# Shaping a minibinder against an ester cyclase

The target is an ester cyclase from Actinomycetes.

Target sequence: MNLLEQKYERWNSRDFEGAAACYTEDGTHHDQTLGLTWTPKEFAEFTKLMFDVIPELRFEIVHSFQTDSYVAGELVMYGRFENDIGDVKATGKPLKVHVATFGEIRDGKIHRMTDYYNKLELTGEA

Starting binder: MSAISKEFADVVLNDDIDSDELDELFDELLKKVTTSKDKIEFTMPYIVALVIVAEREAEKRKKGLN

The predicted pose of the binder on its target:
Amino acid sequence: MNLLEQKYERWNSRDFEGAAACYTEDGTHHDQTLGLTWTPKEFAEFTKLMFDVIPELRFEIVHSFQTDSYVAGELVMYGRFENDIGDVKATGKPLKVHVATFGEIRDGKIHRMTDYYNKLELTGEA
Amino acid sequence: MSAISKEFADVVLNDDIDSDELDELFDELLKKVTTSKDKIEFTMPYIVALVIVAEREAEKRKKGLN
Repeated sequence: MNLLEQKYERWNSRDFEGAAACYTEDGTHHDQTLGLTWTPKEFAEFTKLMFDVIPELRFEIVHSFQTDSYVAGELVMYGRFENDIGDVKATGKPLKVHVATFGEIRDGKIHRMTDYYNKLELTGEA
Repeated sequence: MSAISKEFADVVLNDDIDSDELDELFDELLKKVTTSKDKIEFTMPYIVALVIVAEREAEKRKKGLN
């Protein structure tokens, strides 16, 4: 089972600390589409909030591969915006977002992971 | 909820902005983020706001609104 598979198995099981542990201590996660960079701890905390808003959120891996230095894959993110966040009301909108992800491996862990996706799929316009 | 996340809610409720204006607001507010807590708490409201604005734009197109 490669690092991407390990990460998302843990993530889908809501083991966010276990998913963060797939990264090096100084590792980073990048959302290229939104222009955000997260530490693994920040990403784990953000992911908890995502599940509060989108309780059925999950990733499916379509393809993945790993070398000694890189892991990559094609994912689909599923869910539905079911719950409010603060004053912003739940839309009830379903999600289906295709994601390309690339990771650099260091010391047997993800050192730098970057996600690419079409923002219009996030909003449901694509 | 942080003050930054409340700005997104206020804009969505009070202004008829488009997706580009919302993205500009996000970029502007991101420059003000100094803590992990604020970054975490403002990002999800932005994503939900994107969905709301996109639905408004799609409704205009479906109805042929001018």

Every structure and every effect on binding described here is computed rather than measured.

## The central face of helix 3

The M44D variant is one to drop, as it is predicted to bind far worse than the starting design. M44, on the binder's third helix, lies against target F46, L49, M50, V53, I54, F81 and I85. With aspartate there, no reliable complex emerges, probably because burying a charge among such greasy side chains costs too much.

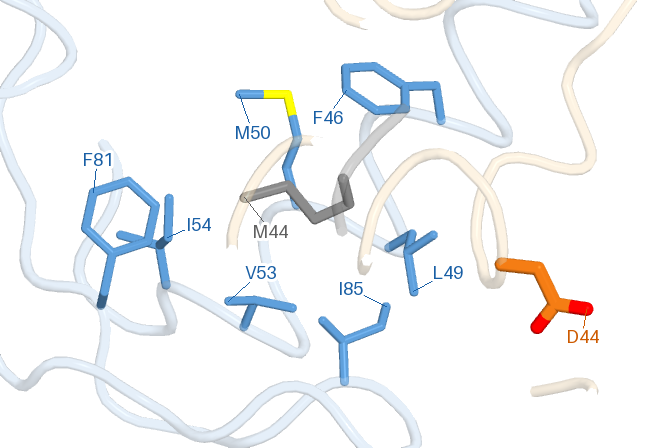
M44D laid onto the parent's pose, with the old side chain gray, the new one orange, and target residues including F46, M50 and F81 blue. Throughout, dashed lines are the polar contacts of just the one model drawn; some don't hold up in repeat predictions, and the text doesn't count them.

Grafting E7Y, L50M and A58K onto the starting design improves its predicted grip, and this becomes the parent. Binder position 50 rests against target K119 as either leucine or methionine, while positions 7 and 58 make no lasting contact. Elsewhere, binder A9 reaches target V88, and binder Y46 loses its hydrogen bond to K119. No single swap can be given the credit.

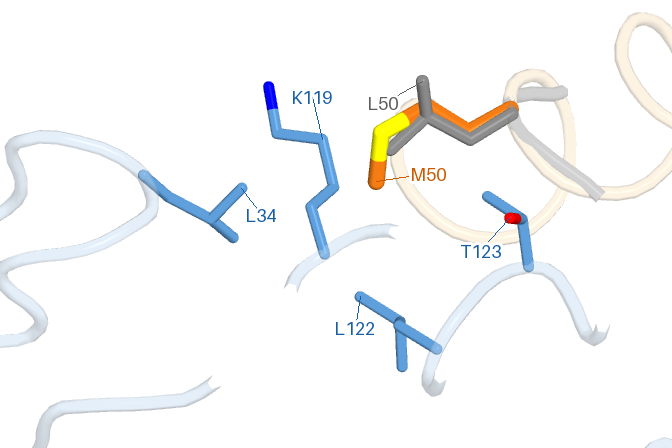
L50M beside target L34, K119, L122 and T123.

The A54D design should bind less tightly than the parent. The alanine, further along helix 3, sits against target T123 and E125. Aspartate keeps the T123 contact but brings a negative charge close to E125, so repulsion plausibly contributes.

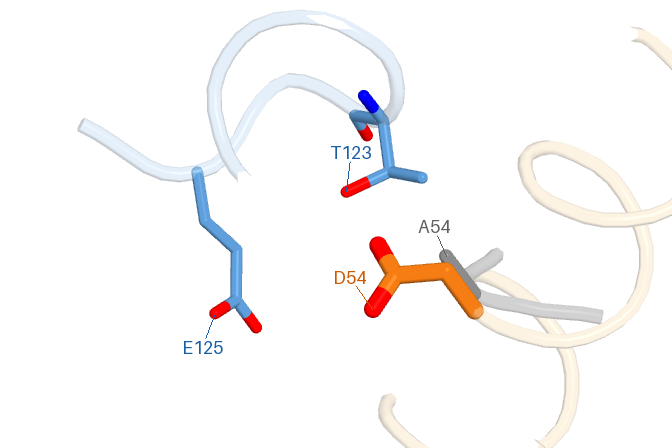
A54D with target T123 and E125.

With Y46H, the binder's predicted affinity falls steeply. Y46 only grazes target L34 and K119 in the parent, yet the histidine design cannot be placed with confidence. Such light contacts do not explain so large a loss.

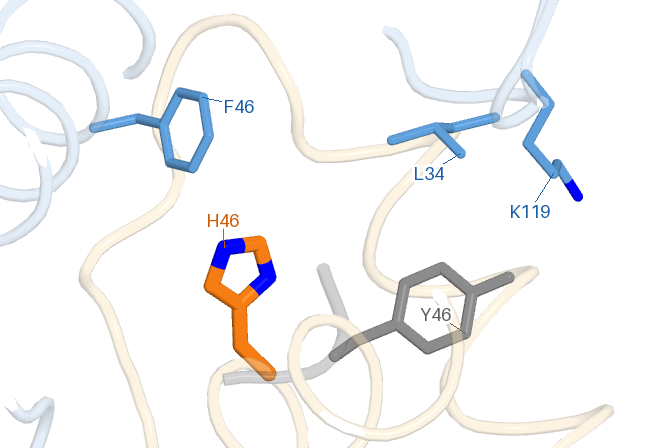
Y46H laid onto the parent's pose, near target L34, F46 and K119.

Once V48F is made, the binder is expected to grip far more loosely than the parent does. The valine nestles against target F81 and V88. Phenylalanine keeps both and also reaches target V53, D84, I85 and A90, but binder M1 and A9 lose contacts with the target's I85–D87 loop segment. The ring may be too bulky to fit without shifting its neighbours.

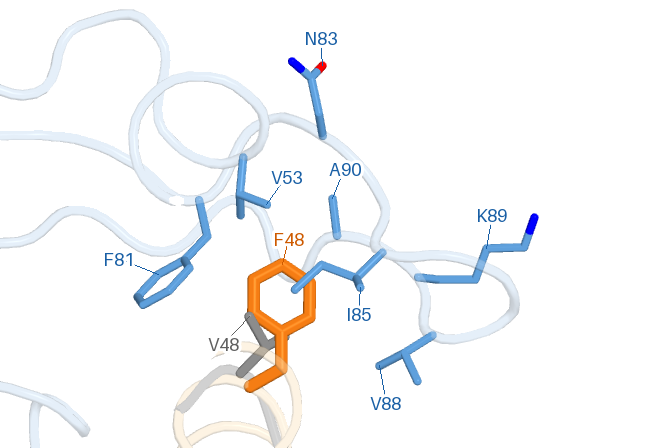
V48F among target V53, F81, I85, V88 and A90.

## The target's strands and flanking loop

The predicted affinity of the K39G, M50F and V51T design comes out far behind the parent's. Binder K39 normally forms a salt bridge with target E42, hydrogen-bonds to the backbone of T37 and leans on W38. Binder M50 touches target K119, and binder V51 meets target F81, T91 and K93. The variant has no dependable pose. Glycine cannot replace the lysine's side-chain interactions, but any of the swaps could be responsible.

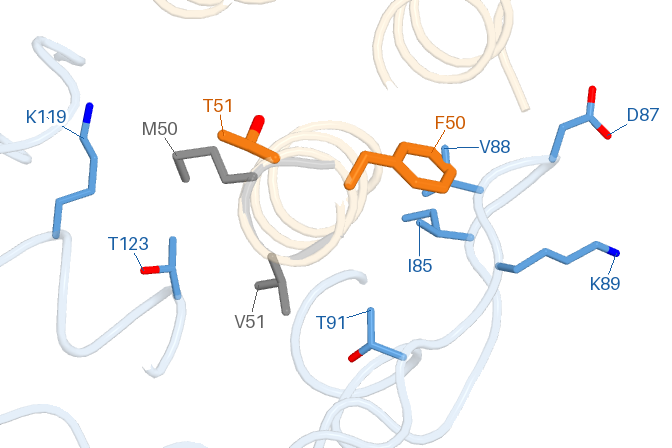
V51T and M50F laid onto the parent's pose, near target V88, T91, K119 and T123.

The M1Q variant brings no real gain or loss in predicted binding, so the parent stays. The binder's N-terminal methionine lies on target I85 and G86, whereas glutamine just brushes G86. This peripheral contact appears to be dispensable.

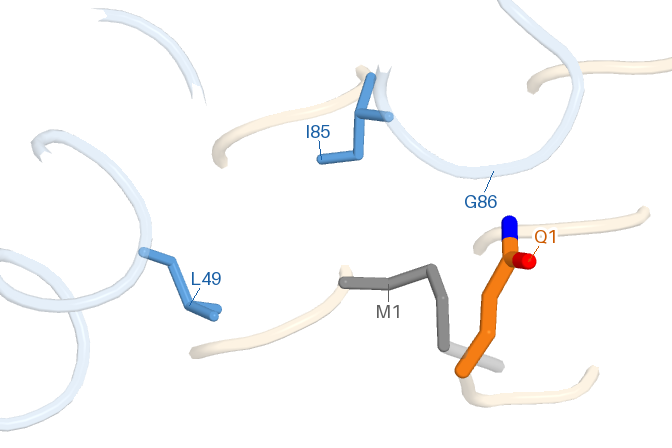
M1Q near target L49, I85 and G86.

Grafting F26L, L30V and K39Q onto the parent greatly loosens its modelled grip. F26 and L30, on binder helix 2, both cover target L36, and both become smaller. Glutamine at 39 can still donate hydrogen bonds but lacks the charge to pair with target E42. No convincing pose results. K39 is again a suspect, though again it has not been changed alone.

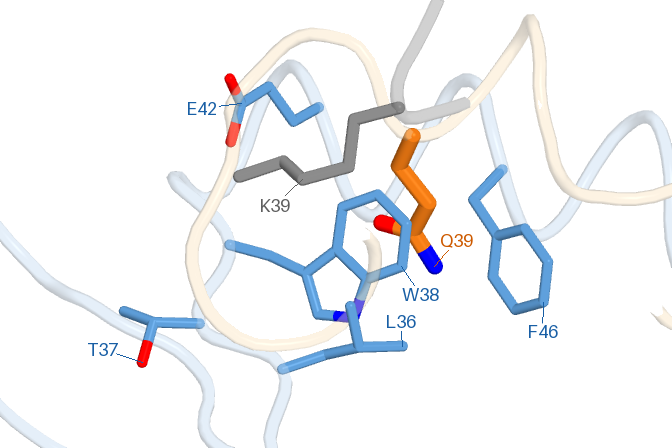
K39Q laid onto the parent's pose, beside target T37, W38 and E42.

## From target F81 to the C-terminal helix

The A54F design should hold the target less tightly than the parent does. Where alanine meets target T123 and E125, the ring lies across K119, L120 and T123, and binder V51 loses touch with target K93. Since a neutral ring and an acid both do worse here, the position probably favors a small side chain.

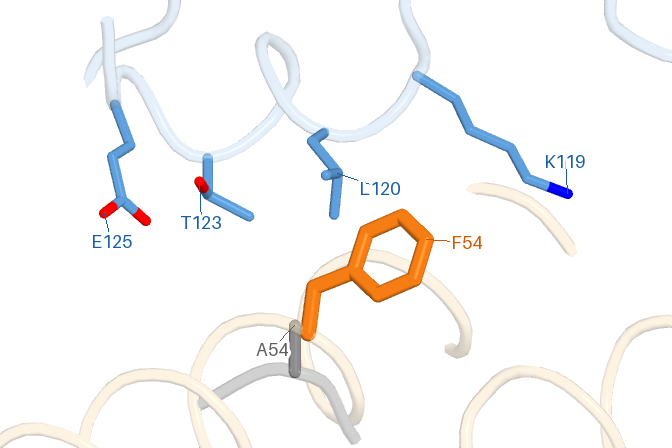
A54F with target K119, L120, T123 and E125.

When the swap is I47M, predicted affinity falls. The isoleucine, in the middle of helix 3, fits against target L34, F81 and L122. Methionine keeps L34 and L122 but trades F81 for target F46. Both side chains are hydrophobic, so the difference is likely one of shape.

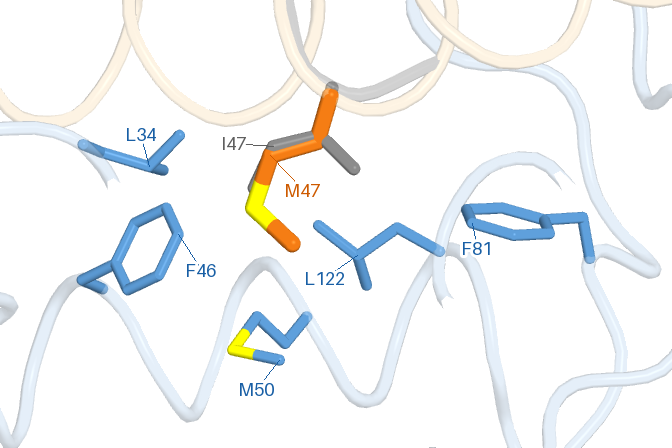
I47M among target L34, F46, F81 and L122.

Once V48A, M50Q and E55M are made, the binder is predicted to grip much more loosely than the parent. Alanine at 48 loses target F81 and only skims I85 and V88. Glutamine at 50 moves from target K119 to T123, and methionine at 55 gives up a salt bridge with target K93 to rest on T91. Lost packing and lost charge pairing could both contribute.

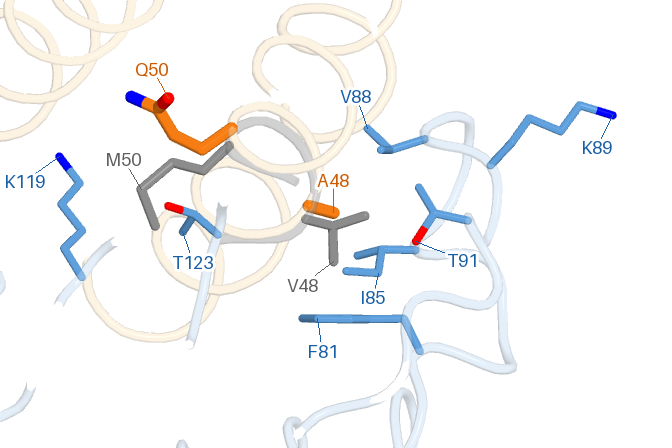
V48A and M50Q with target F81, I85, V88, K119 and T123.

## On and behind the contact face of helix 3

The computed affinity of the F42L design comes out far ahead, making it the new parent. Neither side chain at binder position 42 touches the target steadily, so direct contacts cannot explain this. Binder L13, I40 and M44 pick up target D87, W38 and L49 respectively, while binder M1 and A9 lose loop contacts. Perhaps leucine lets the binder's helices settle differently.

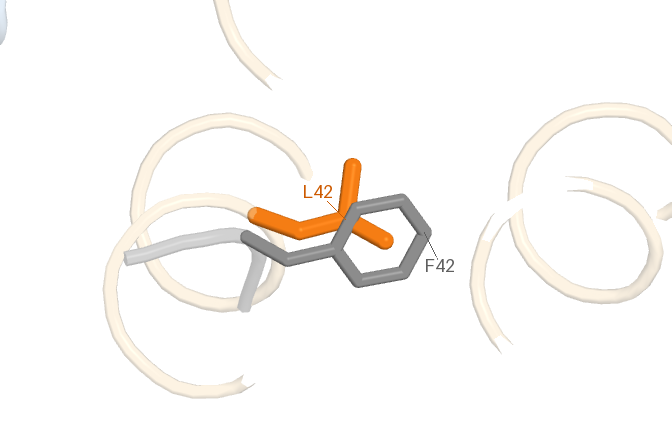
F42L, with no target residue close enough to be drawn.

The T43V variant is about even in predicted binding and is not carried forward. Threonine sits against target W38 and F46, and the similarly shaped valine keeps both while adding L36. The hydroxyl seems unnecessary on this largely aromatic patch.

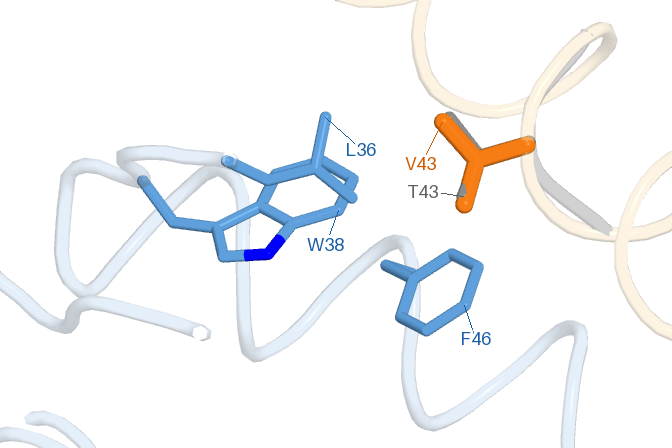
T43V against target L36, W38 and F46.

Adding V48A, A54R and E55A to the parent weakens its predicted grip severely. Alanine at 48 again loses target F81, and alanine at 55 forfeits the bridge to target K93. Arginine at 54 gains target L120 and a hydrogen bond to T123, but puts its positive charge near K119. The effects cannot be separated, although both designs that shrink V48 and remove E55's charge fare very poorly.

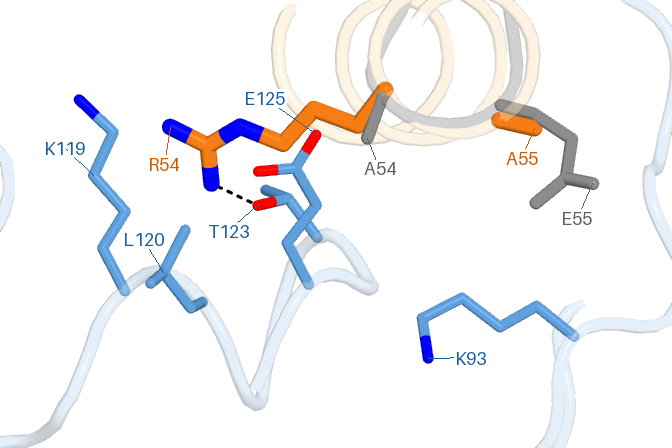
A54R and E55A with target K93, K119, L120, T123 and E125.

The I47L design should bind more weakly than the parent. Leucine merely moves a branch along the side chain, yet it gives up target L34, F81 and L122 and settles on target F46. Methionine also loses F81, which suggests that isoleucine's branching helps it reach that ring.

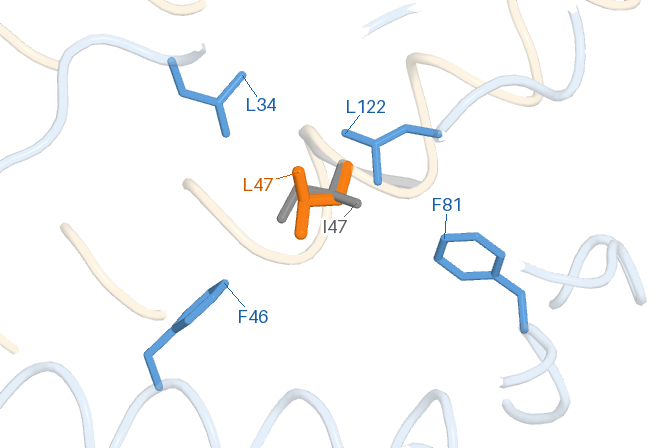
I47L among target L34, F46, F81 and L122.

With P45I, predicted affinity rises, and the swap is kept. Proline and isoleucine both touch target I85, and the other changes do not explain the gain: some packing is lost, and binder E57 approaches the like charge of target E125. The benefit may lie in the backbone, since isoleucine can donate the helical hydrogen bond that proline cannot.

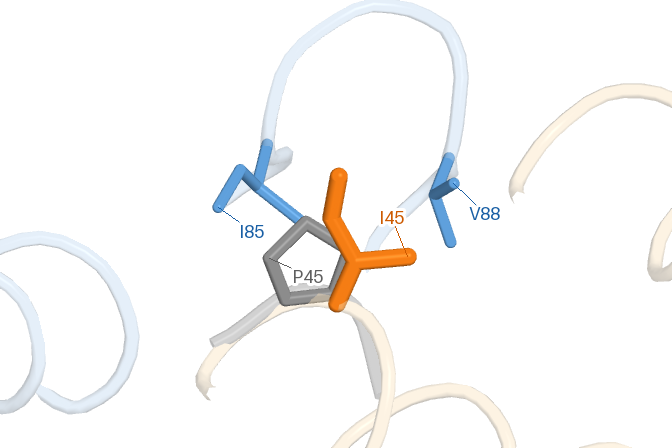
P45I beside target I85 and V88.

## The whole interface

The best design carries E7Y, F42L, P45I, L50M and A58K. Its interface is confidently modelled, and it is predicted to bind far better than the starting design.

Final binder: MSAISKYFADVVLNDDIDSDELDELFDELLKKVTTSKDKIELTMIYIVAMVIVAEREKEKRKKGLN

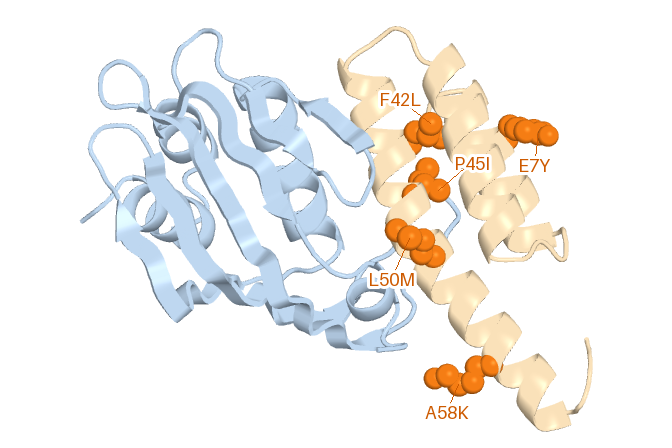
The final complex, with the target pale blue, the binder pale orange and the side chains that differ from the start as orange spheres.

The predictions favor a closely fitted hydrophobic face on binder helix 3. That means methionine at 44 against target F46, L49, M50 and V53, isoleucine at 47 against target L34 and F81, and valine at 48 against target F81 and V88. Binder position 43 takes threonine or valine, and 54 does best as alanine. Leucine at 42 and isoleucine at 45 are preferred, possibly for their effect on the binder's own fold.

Around this core, the favored designs keep salt bridges from binder K39 and E55 to target E42 and K93, with binder L30 on target L36 and binder V51 on target F81, though none of these is tested alone. The predictions argue against an acid at binder position 44, histidine in place of Y46, leucine or methionine at 47, a bulky ring at 48, and large or charged side chains at 54.